# Designing a minibinder against FKBP1B

The target, peptidyl-prolyl cis-trans isomerase FKBP1B: MGVEIETISPGDGRTFPKKGQICVVHYTGMLQNGKKFDSSRDRNKPFKFRIGKQEVIKGFEEGAAQMSLGQRAKLTCTPDVAYGATGHPGVIPPNATLIFDVELLNLE

The starting binder, 69 residues long: MIRPKQRRIDDEPYFFGKDEGDFYRVKASKKVDWNNFDPSVAVKLKPEDLEEFADVVEQLENPDLLSVI

The two are predicted to dock like this:
Amino acid sequence: MGVEIETISPGDGRTFPKKGQICVVHYTGMLQNGKKFDSSRDRNKPFKFRIGKQEVIKGFEEGAAQMSLGQRAKLTCTPDVAYGATGHPGVIPPNATLIFDVELLNLE
Amino acid sequence: MIRPKQRRIDDEPYFFGKDEGDFYRVKASKKVDWNNFDPSVAVKLKPEDLEEFADVVEQLENPDLLSVI
């Protein structure tokens, strides 16, 4: 169990995030039933995180690390790389598999 | 009340929250009620922690940045 990656649109295939870099992404997070729980696109503001610093859930970080610049991909994160049995009360139920539509816009 | 933010420390998930101007962290497994927060069950962030966890602090102070992930 872990993160599975399915390419929606290819990136450059050569420029990958390195630990300590800032990933600039757009993402939409959904439960398996299709219910959206979060989206940077709805905020019209790209989300930034520093890769390799555990700033985001494990599956999102591991999936993003395998994406090249410009790639758009579907990440499927099992609970063990997401919020596990605890969930995120009021937002993510326990033991939830999460689906993300992620686009790696830039590295800084 | 601002929604708490999960962040991992050494692969262990924690929730970080803001209460009355101070920042706190607690292991995710503790199931803290942030709407009726009891600071005695959490670790208050020290000034050095604010630098180390600046990513979370920024999101808790700026709701436009606050992500679930």

The site centres on a hydrophobic target pocket lined by Tyr27, Phe47, Val56, Ile57, Phe60, Tyr83 and Phe100. Two target loops flank it, one carrying Gln54 and Glu55, the other His88 and Pro89. The binder places its C-terminal tail in the pocket, while its first strand reaches both loops.

All structures and outcomes here are computed predictions, not laboratory measurements. Each round starts from the best design so far and is compared with it.

## Round 1: P4F

Problem: Binder Pro4, in the first strand, hydrogen-bonds through its backbone to target His88. What does P4F do?

Solution: It is predicted to improve binding and is carried forward. Phe4 trades the hydrogen bond for packing against target His88 and Pro89, whose rings probably suit its flat face. Binder Phe15, Trp34 and Val68 gain contacts along the same loop, while binder Arg3 loses its own.

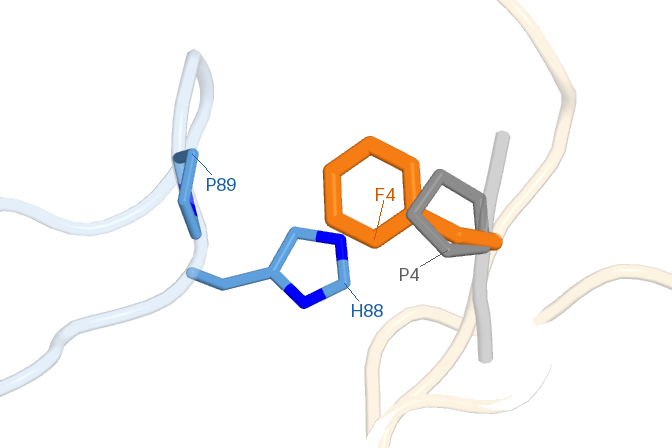
P4F beside target His88 and Pro89, with the old side chain gray, the new one orange and target residues blue. Only one of the repeated predictions is pictured each time, with dashes for its possible hydrogen bonds; the discussion ignores those that don't recur across predictions.

## Round 2: I9V, D55G, L65Y

Problem: The binder's strand residue Ile9 grazes target Gln54, its helical Asp55 lies against target Glu55, and its tail residue Leu65 meets target Lys45. How do I9V, D55G and L65Y fare?

Solution: Together they are predicted to impair binding severely, leaving no reliable pose. Glycine may loosen the helix, or tyrosine may crowd the tail, but the effects cannot be separated.

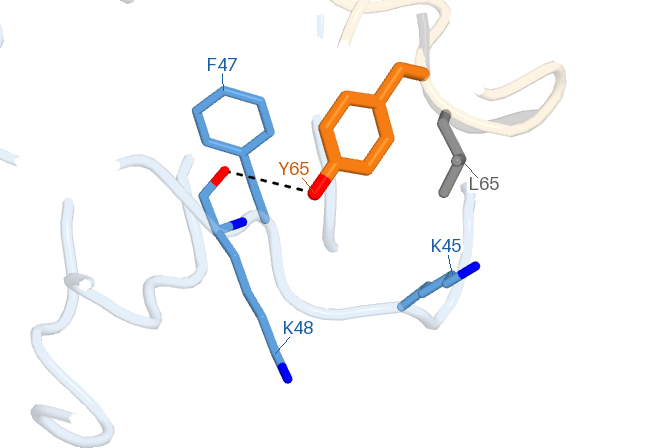
L65Y with target Lys45, Phe47 and Lys48.

## Round 3: E61D

Problem: Binder Glu61 sits in the helix, without lasting target contact. Does shortening it through E61D matter?

Solution: Predicted binding is about the same, and the mutation is not kept. Aspartate preserves the charge and likewise stays clear of the target.

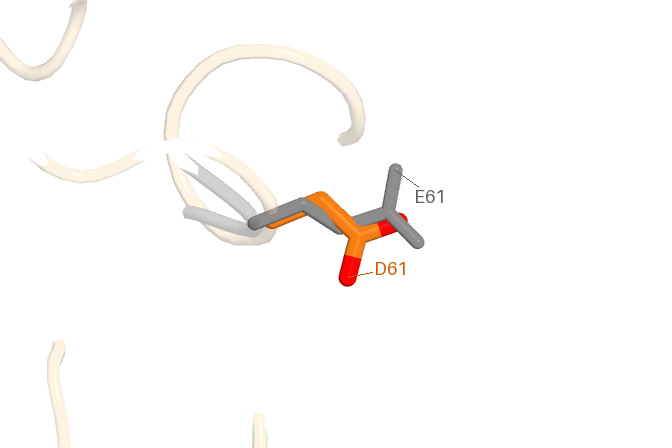
E61D, with no target residue near enough to draw.

## Round 4: L50V

Problem: Binder Leu50, also helical, has no consistent partner on the target. What follows from L50V?

Solution: Predicted binding hardly changes, so leucine stays. The smaller valine also lies outside the interface, which probably explains the indifference.

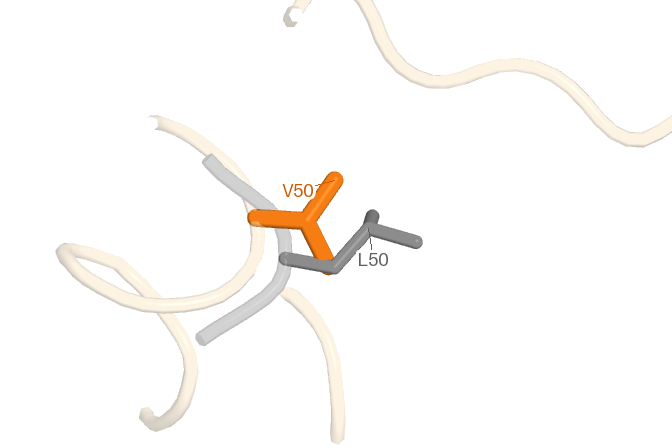
L50V, with no target residue within drawing range.

## Round 5: I69N

Problem: The binder's last residue, Ile69, nestles among target Tyr27, Phe47, Val56, Phe60 and Phe100, and shares a backbone hydrogen bond with target Ile57. What happens with I69N?

Solution: It is predicted to impair binding greatly, and the binder cannot be placed with confidence. Burying an amide likely costs hydrogen bonds to water that this greasy pocket cannot replace.

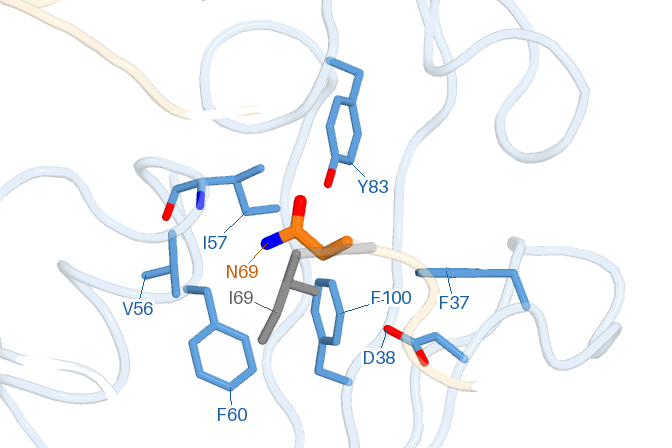
I69N laid onto the earlier design's pose, among target residues including Val56, Ile57, Phe60 and Phe100.

## Round 6: R8L, D11N, I69V

Problem: Binder Arg8, in the first strand, touches target Gln54 and Lys58, hydrogen-bonds to the target backbone at Gln54 and Val56, and forms a salt bridge with target Glu61. Binder Asp11, in the following loop, hydrogen-bonds to target Gln54, and binder Ile69 fills the pocket. What do R8L, D11N and I69V do?

Solution: The trio is predicted to improve binding and joins P4F in the best design so far. Leu8 keeps only the packing against target Gln54, while Asn11 preserves the bonds to it. Val69 no longer reaches target Phe100, but takes over a backbone hydrogen bond to target Tyr83 from binder Val68. Val68 now touches target Ile92, and the backbone of binder Gln6 bonds to target His88. A smaller terminal residue may seat the tail better, though no mutation can be credited alone.

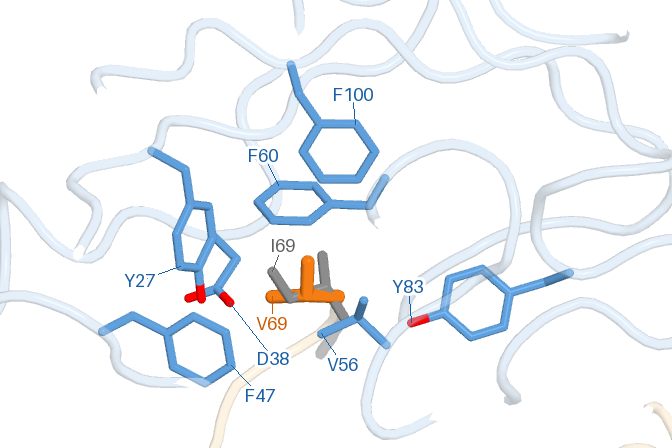
I69V among target Tyr27, Asp38, Phe47, Val56, Phe60, Tyr83 and Phe100.

## Round 7: F4V, D10A, D55K

Problem: Binder Phe4 covers target His88 and Pro89, the backbone of binder Asp10 bonds to target Gln54, and binder Asp55 faces the like-charged target Glu55. What comes of F4V, D10A and D55K?

Solution: They are predicted to impair binding sharply. Lys55 forms a salt bridge with target Glu55, and Ala10 keeps its backbone bond. However, binder Val4 and Gln6 lose target His88, and binder Asp64 loses a backbone bond to target Arg43. These losses may outweigh the new charge pair.

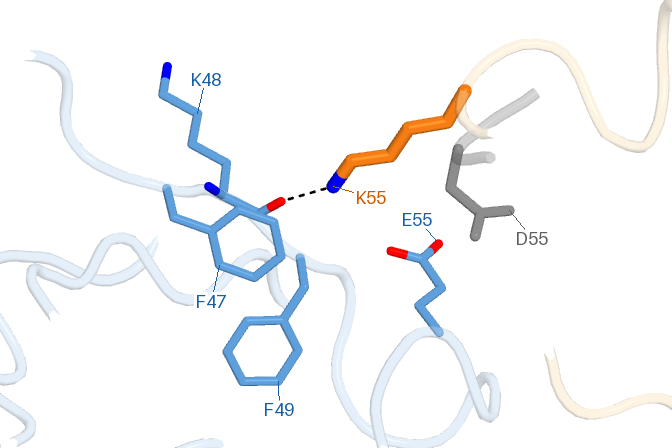
D55K with target Phe47, Lys48, Phe49 and Glu55.

## Round 8: F4E, N11T, S67A

Problem: Binder Phe4 rests on target His88 and Pro89, binder Asn11 bonds to target Gln54, and the tail's Ser67 touches target Phe47. How does the design respond to F4E, N11T and S67A?

Solution: The set is predicted to impair binding heavily, and no dependable pose emerges. Charged glutamate may be a poor substitute for ring packing, although the other mutations could contribute.

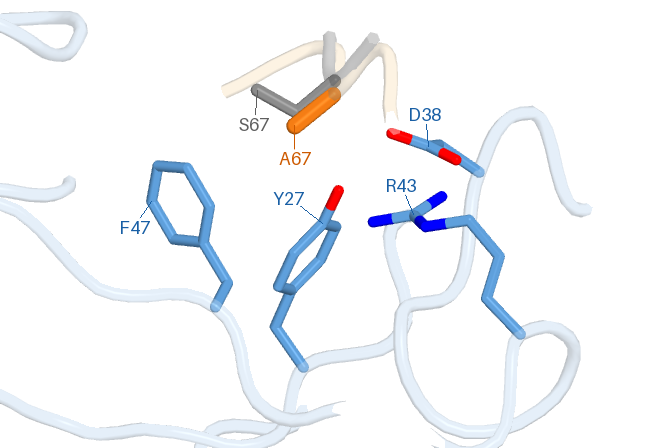
S67A with target Tyr27, Asp38, Arg43 and Phe47.

## Round 9: Q6S, D64N, V68I

Problem: Binder Gln6 contacts target Tyr83 and His88, and binder Asp64 bonds to target Arg43. Binder Val68 sits among target Phe37, Asp38, Tyr83, His88, Val91 and Ile92. What do Q6S, D64N and V68I bring?

Solution: They are predicted to impair binding greatly, with the pose left uncertain. Isoleucine may overfill an enclosed space, or serine may be too short to reach target Tyr83.

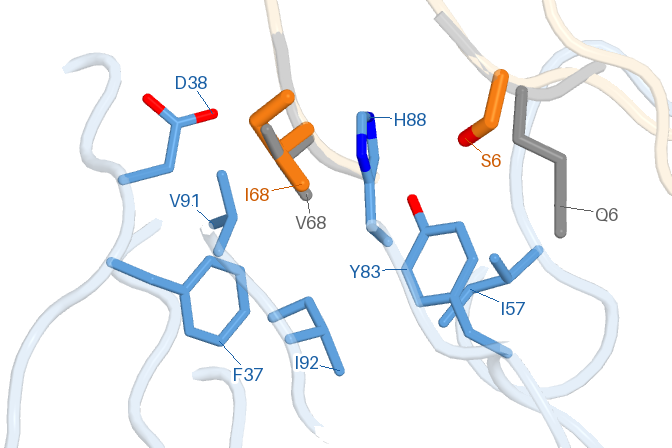
V68I and Q6S with target residues including Phe37, Tyr83, His88 and Ile92.

## Round 10: F4Q, K5H, N11S

Problem: Binder Phe4 lies against target His88 and Pro89, binder Lys5 brushes that histidine, and binder Asn11 bonds to target Gln54. What is the effect of F4Q, K5H and N11S?

Solution: This combination is predicted to impair binding severely. There is no trustworthy pose to inspect, so lost aromatic packing is only a plausible cause.

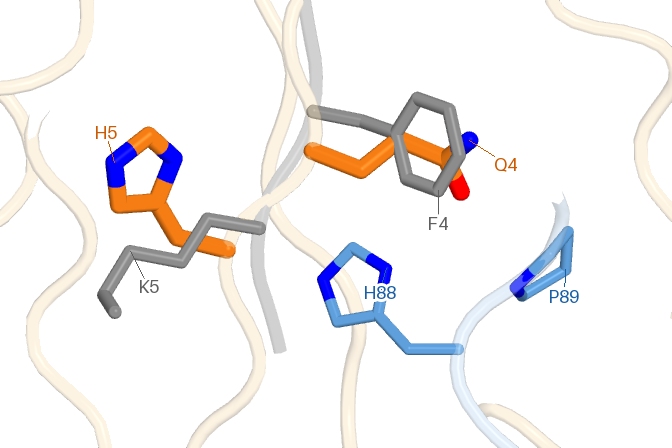
F4Q and K5H laid onto the earlier design's pose, beside target His88 and Pro89.

## Round 11: F4D, K5H, N11H

Problem: Binder Phe4 and Lys5 again start beside target His88, and binder Asn11 beside target Gln54. What about F4D, K5H and N11H?

Solution: These too are predicted to impair binding severely, with no clear placement. Short, charged aspartate probably cannot cover the target loop, but K5H, shared with the previous round, is also a suspect.

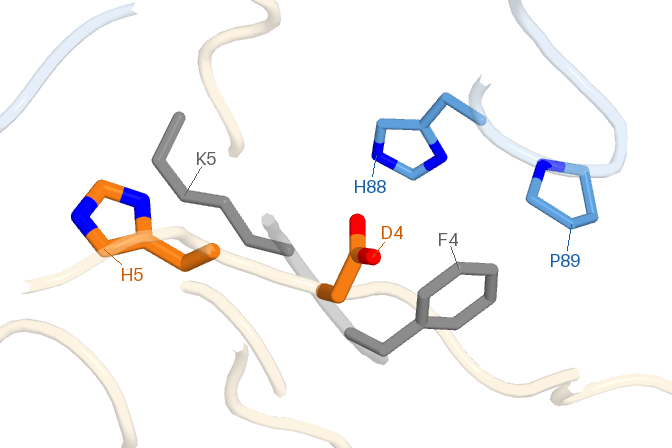
F4D and K5H with target His88 and Pro89.

## Round 12: F4W, D55I, L66F

Problem: Binder Phe4 meets target His88 and Pro89, binder Asp55 adjoins target Glu55, and the tail's Leu66 skims target Arg43. How do F4W, D55I and L66F perform?

Solution: They are predicted to impair binding greatly, and no convincing complex forms. Tryptophan is aromatic but may be too large here, or the other hydrophobic replacements may disturb the helix and tail.

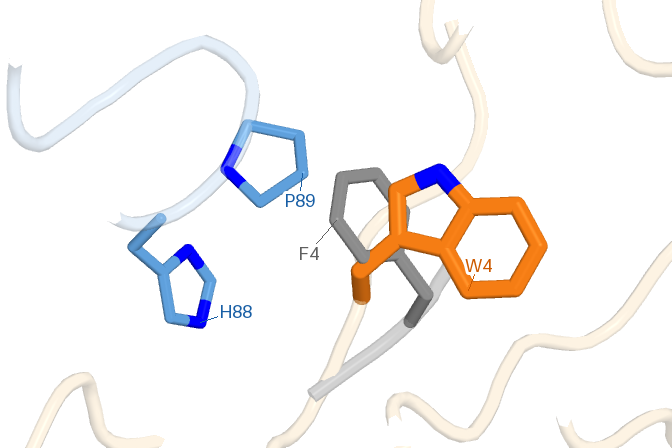
F4W with target His88 and Pro89.

## Round 13: K5R, D55E, V69I

Problem: Binder Lys5 lightly touches target His88, binder Asp55 neighbours target Glu55, and binder Val69 occupies the pocket. What results from K5R, D55E and V69I?

Solution: Although conservative, these mutations are predicted to impair binding sharply, and the pose is unresolved. Isoleucine fits the pocket in earlier designs, so simple crowding is an incomplete explanation. A longer acid might increase repulsion from target Glu55.

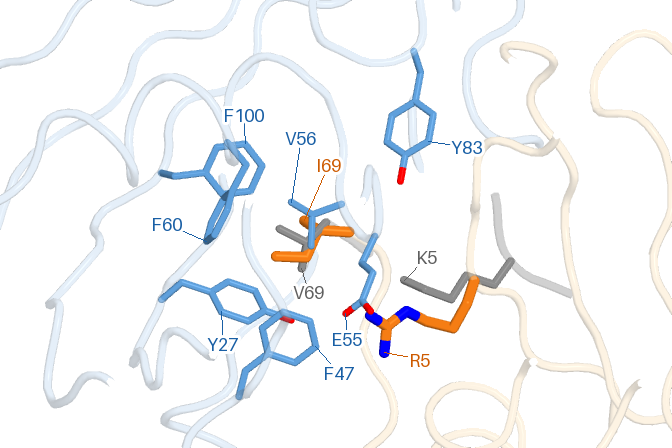
V69I and K5R with target residues including Glu55, Val56, Phe60 and Phe100.

## Round 14: N11D

Problem: Binder Asn11 hydrogen-bonds to target Gln54 through both backbone and side chain. What does reverting it with N11D do?

Solution: Predicted binding stays about level, and asparagine remains. Aspartate makes the same bonds, though binder Gln6 loses its bond to target His88. This suggests that D11N contributes little in round 6.

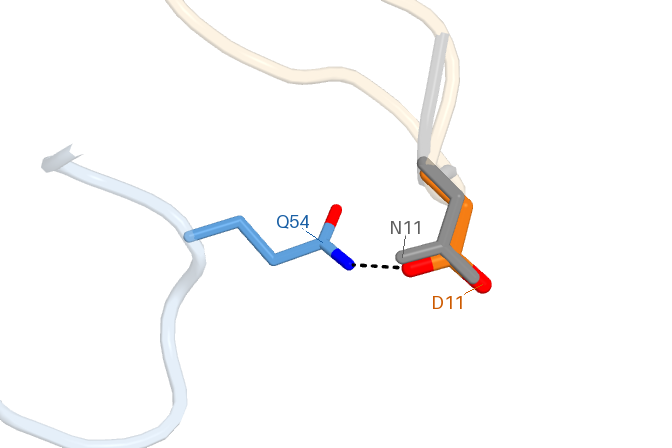
N11D with target Gln54.

## Round 15: Q6Y, N11L, V69I

Problem: Binder Gln6 contacts target Tyr83 and His88, binder Asn11 holds target Gln54, and binder Val69 bonds to target Tyr83 from the pocket. Where do Q6Y, N11L and V69I lead?

Solution: They are predicted to impair binding heavily. Tyr6 lies against target Tyr83, His88 and Pro89 and bonds to the backbone of target Gly87, while Ile69 regains target Phe100. Yet binder positions 8, 10 and 11 all release target Gln54, and binder Phe4 loses target Pro89. The new contacts may come at the cost of displacing the strand.

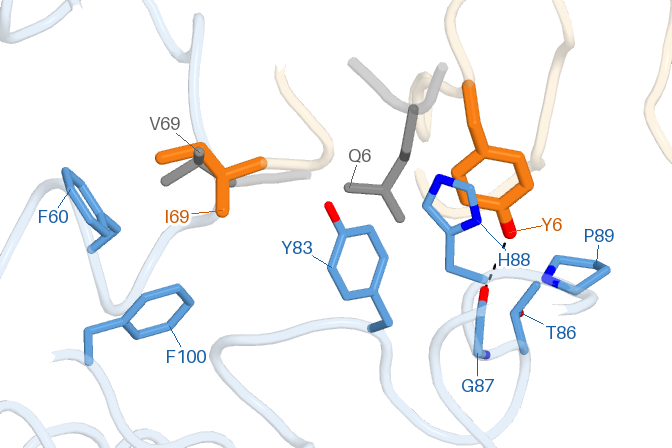
V69I and Q6Y with target residues including Tyr83, Gly87, His88 and Phe100.

## Round 16: N11G

Problem: Both the side chain and backbone of binder Asn11 bond to target Gln54. What happens when N11G removes the side chain?

Solution: Predicted binding is essentially unchanged, and the mutation is not adopted. Glycine retains the backbone bond, so the side-chain bond appears dispensable.

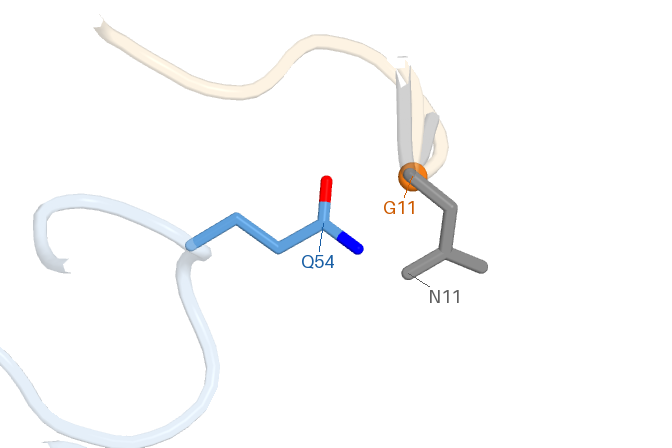
N11G with target Gln54.

## Round 17: A28Y

Problem: Binder Ala28, in a loop, only just reaches target Thr86. What does A28Y do?

Solution: It is predicted to impair binding greatly. Binder Tyr28 and Pro13 now press against target Thr86, but binder Phe4 exchanges its packing on target His88 and Pro89 for a backbone bond, and binder Gln6 loses its bond to that histidine. The added bulk probably disrupts how the strand meets this loop.

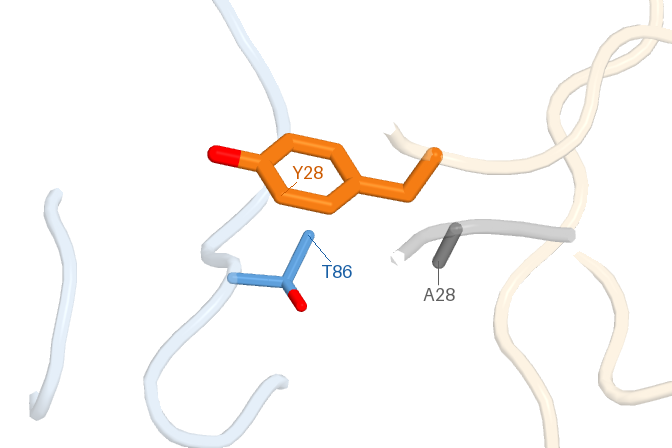
A28Y with target Thr86.

## Round 18: R7A, Q59K, S67H

Problem: The binder's strand residue Arg7 leans on target Glu55. Its helical Gln59 grazes target Phe47, against which its Ser67 rests. How do R7A, Q59K and S67H fare?

Solution: The group is predicted to impair binding severely and yields no credible pose. Alanine removes a positive charge near target Glu55, and histidine may crowd the pocket's rim. Either could matter.

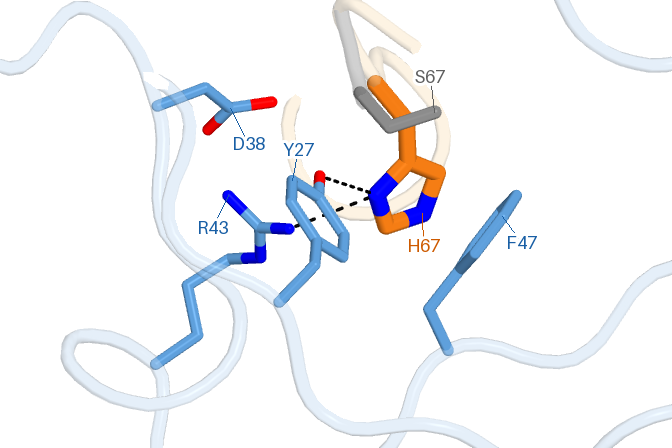
S67H with target Tyr27, Asp38, Arg43 and Phe47.

## Round 19: K5R, R7Q, L8R

Problem: Along the binder's first strand, Lys5 brushes target His88, Arg7 meets target Glu55, and Leu8 rests on target Gln54. What follows from K5R, R7Q and L8R?

Solution: They are predicted to impair binding sharply. Arg8 recovers its original contacts, including the salt bridge to target Glu61. Arg5 bonds to the backbone of target Glu55, which Gln7 still touches. Binder Gln6 loses its bond to target His88 and binder Asp55 its packing against target Glu55, but the contacts do not explain so large a decline.

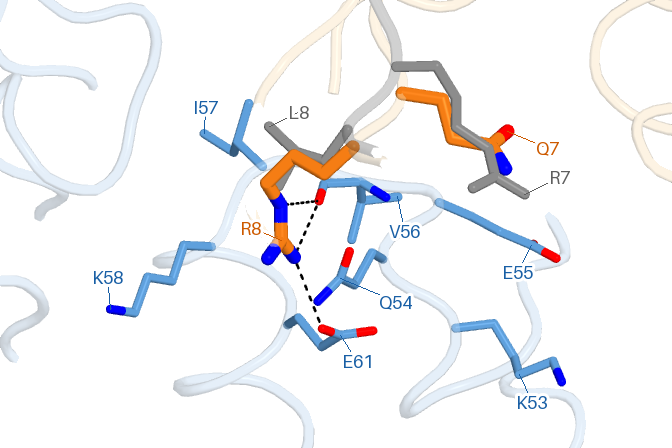
L8R and R7Q with target residues including Gln54, Glu55, Val56, Lys58 and Glu61.

## The final design

The best design overall comes from round 6. It carries P4F, R8L, D11N and I69V, and is predicted to bind far better than the starting binder.

Its sequence: MIRFKQRLIDNEPYFFGKDEGDFYRVKASKKVDWNNFDPSVAVKLKPEDLEEFADVVEQLENPDLLSVV

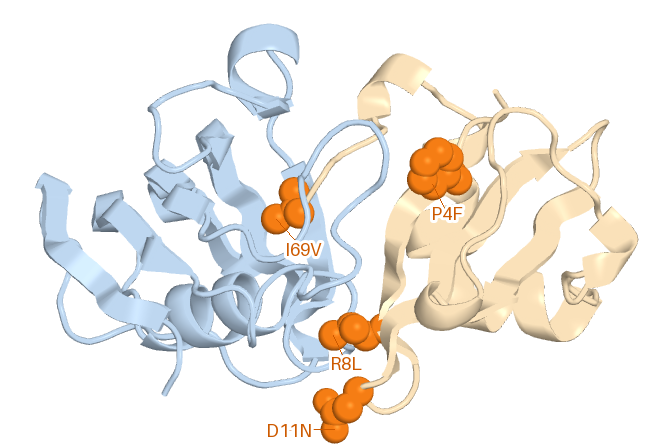
The final complex, with the target pale blue, the binder pale orange and side chains that differ from the start as orange spheres.

## What this target wants from a binder

The predictions favor a compact hydrophobic tail. Binder Val68 and Val69 fill the pocket and its edge, while their backbones bond to target Asp38, Ile57 and Tyr83. Isoleucine also fits at position 69, and valine's advantage is never tested alone.

On the flanks, they favor phenylalanine at binder position 4 against target His88 and Pro89, supported by binder Gln6, Phe15 and Trp34. Target Gln54 is held by binder Leu8 and the backbones of positions 10 and 11. Asparagine, aspartate and glycine serve about equally at position 11, and conservative changes at binder positions 50 and 61 make little difference.

The clearest things to avoid are polar asparagine at binder position 69 and bulky tyrosine at position 28. Every replacement of binder Phe4 also fares poorly, though always alongside other mutations. Overall, the predictions favor preserving the fit to the pocket and both loops over adding a salt bridge or a larger side chain at its expense.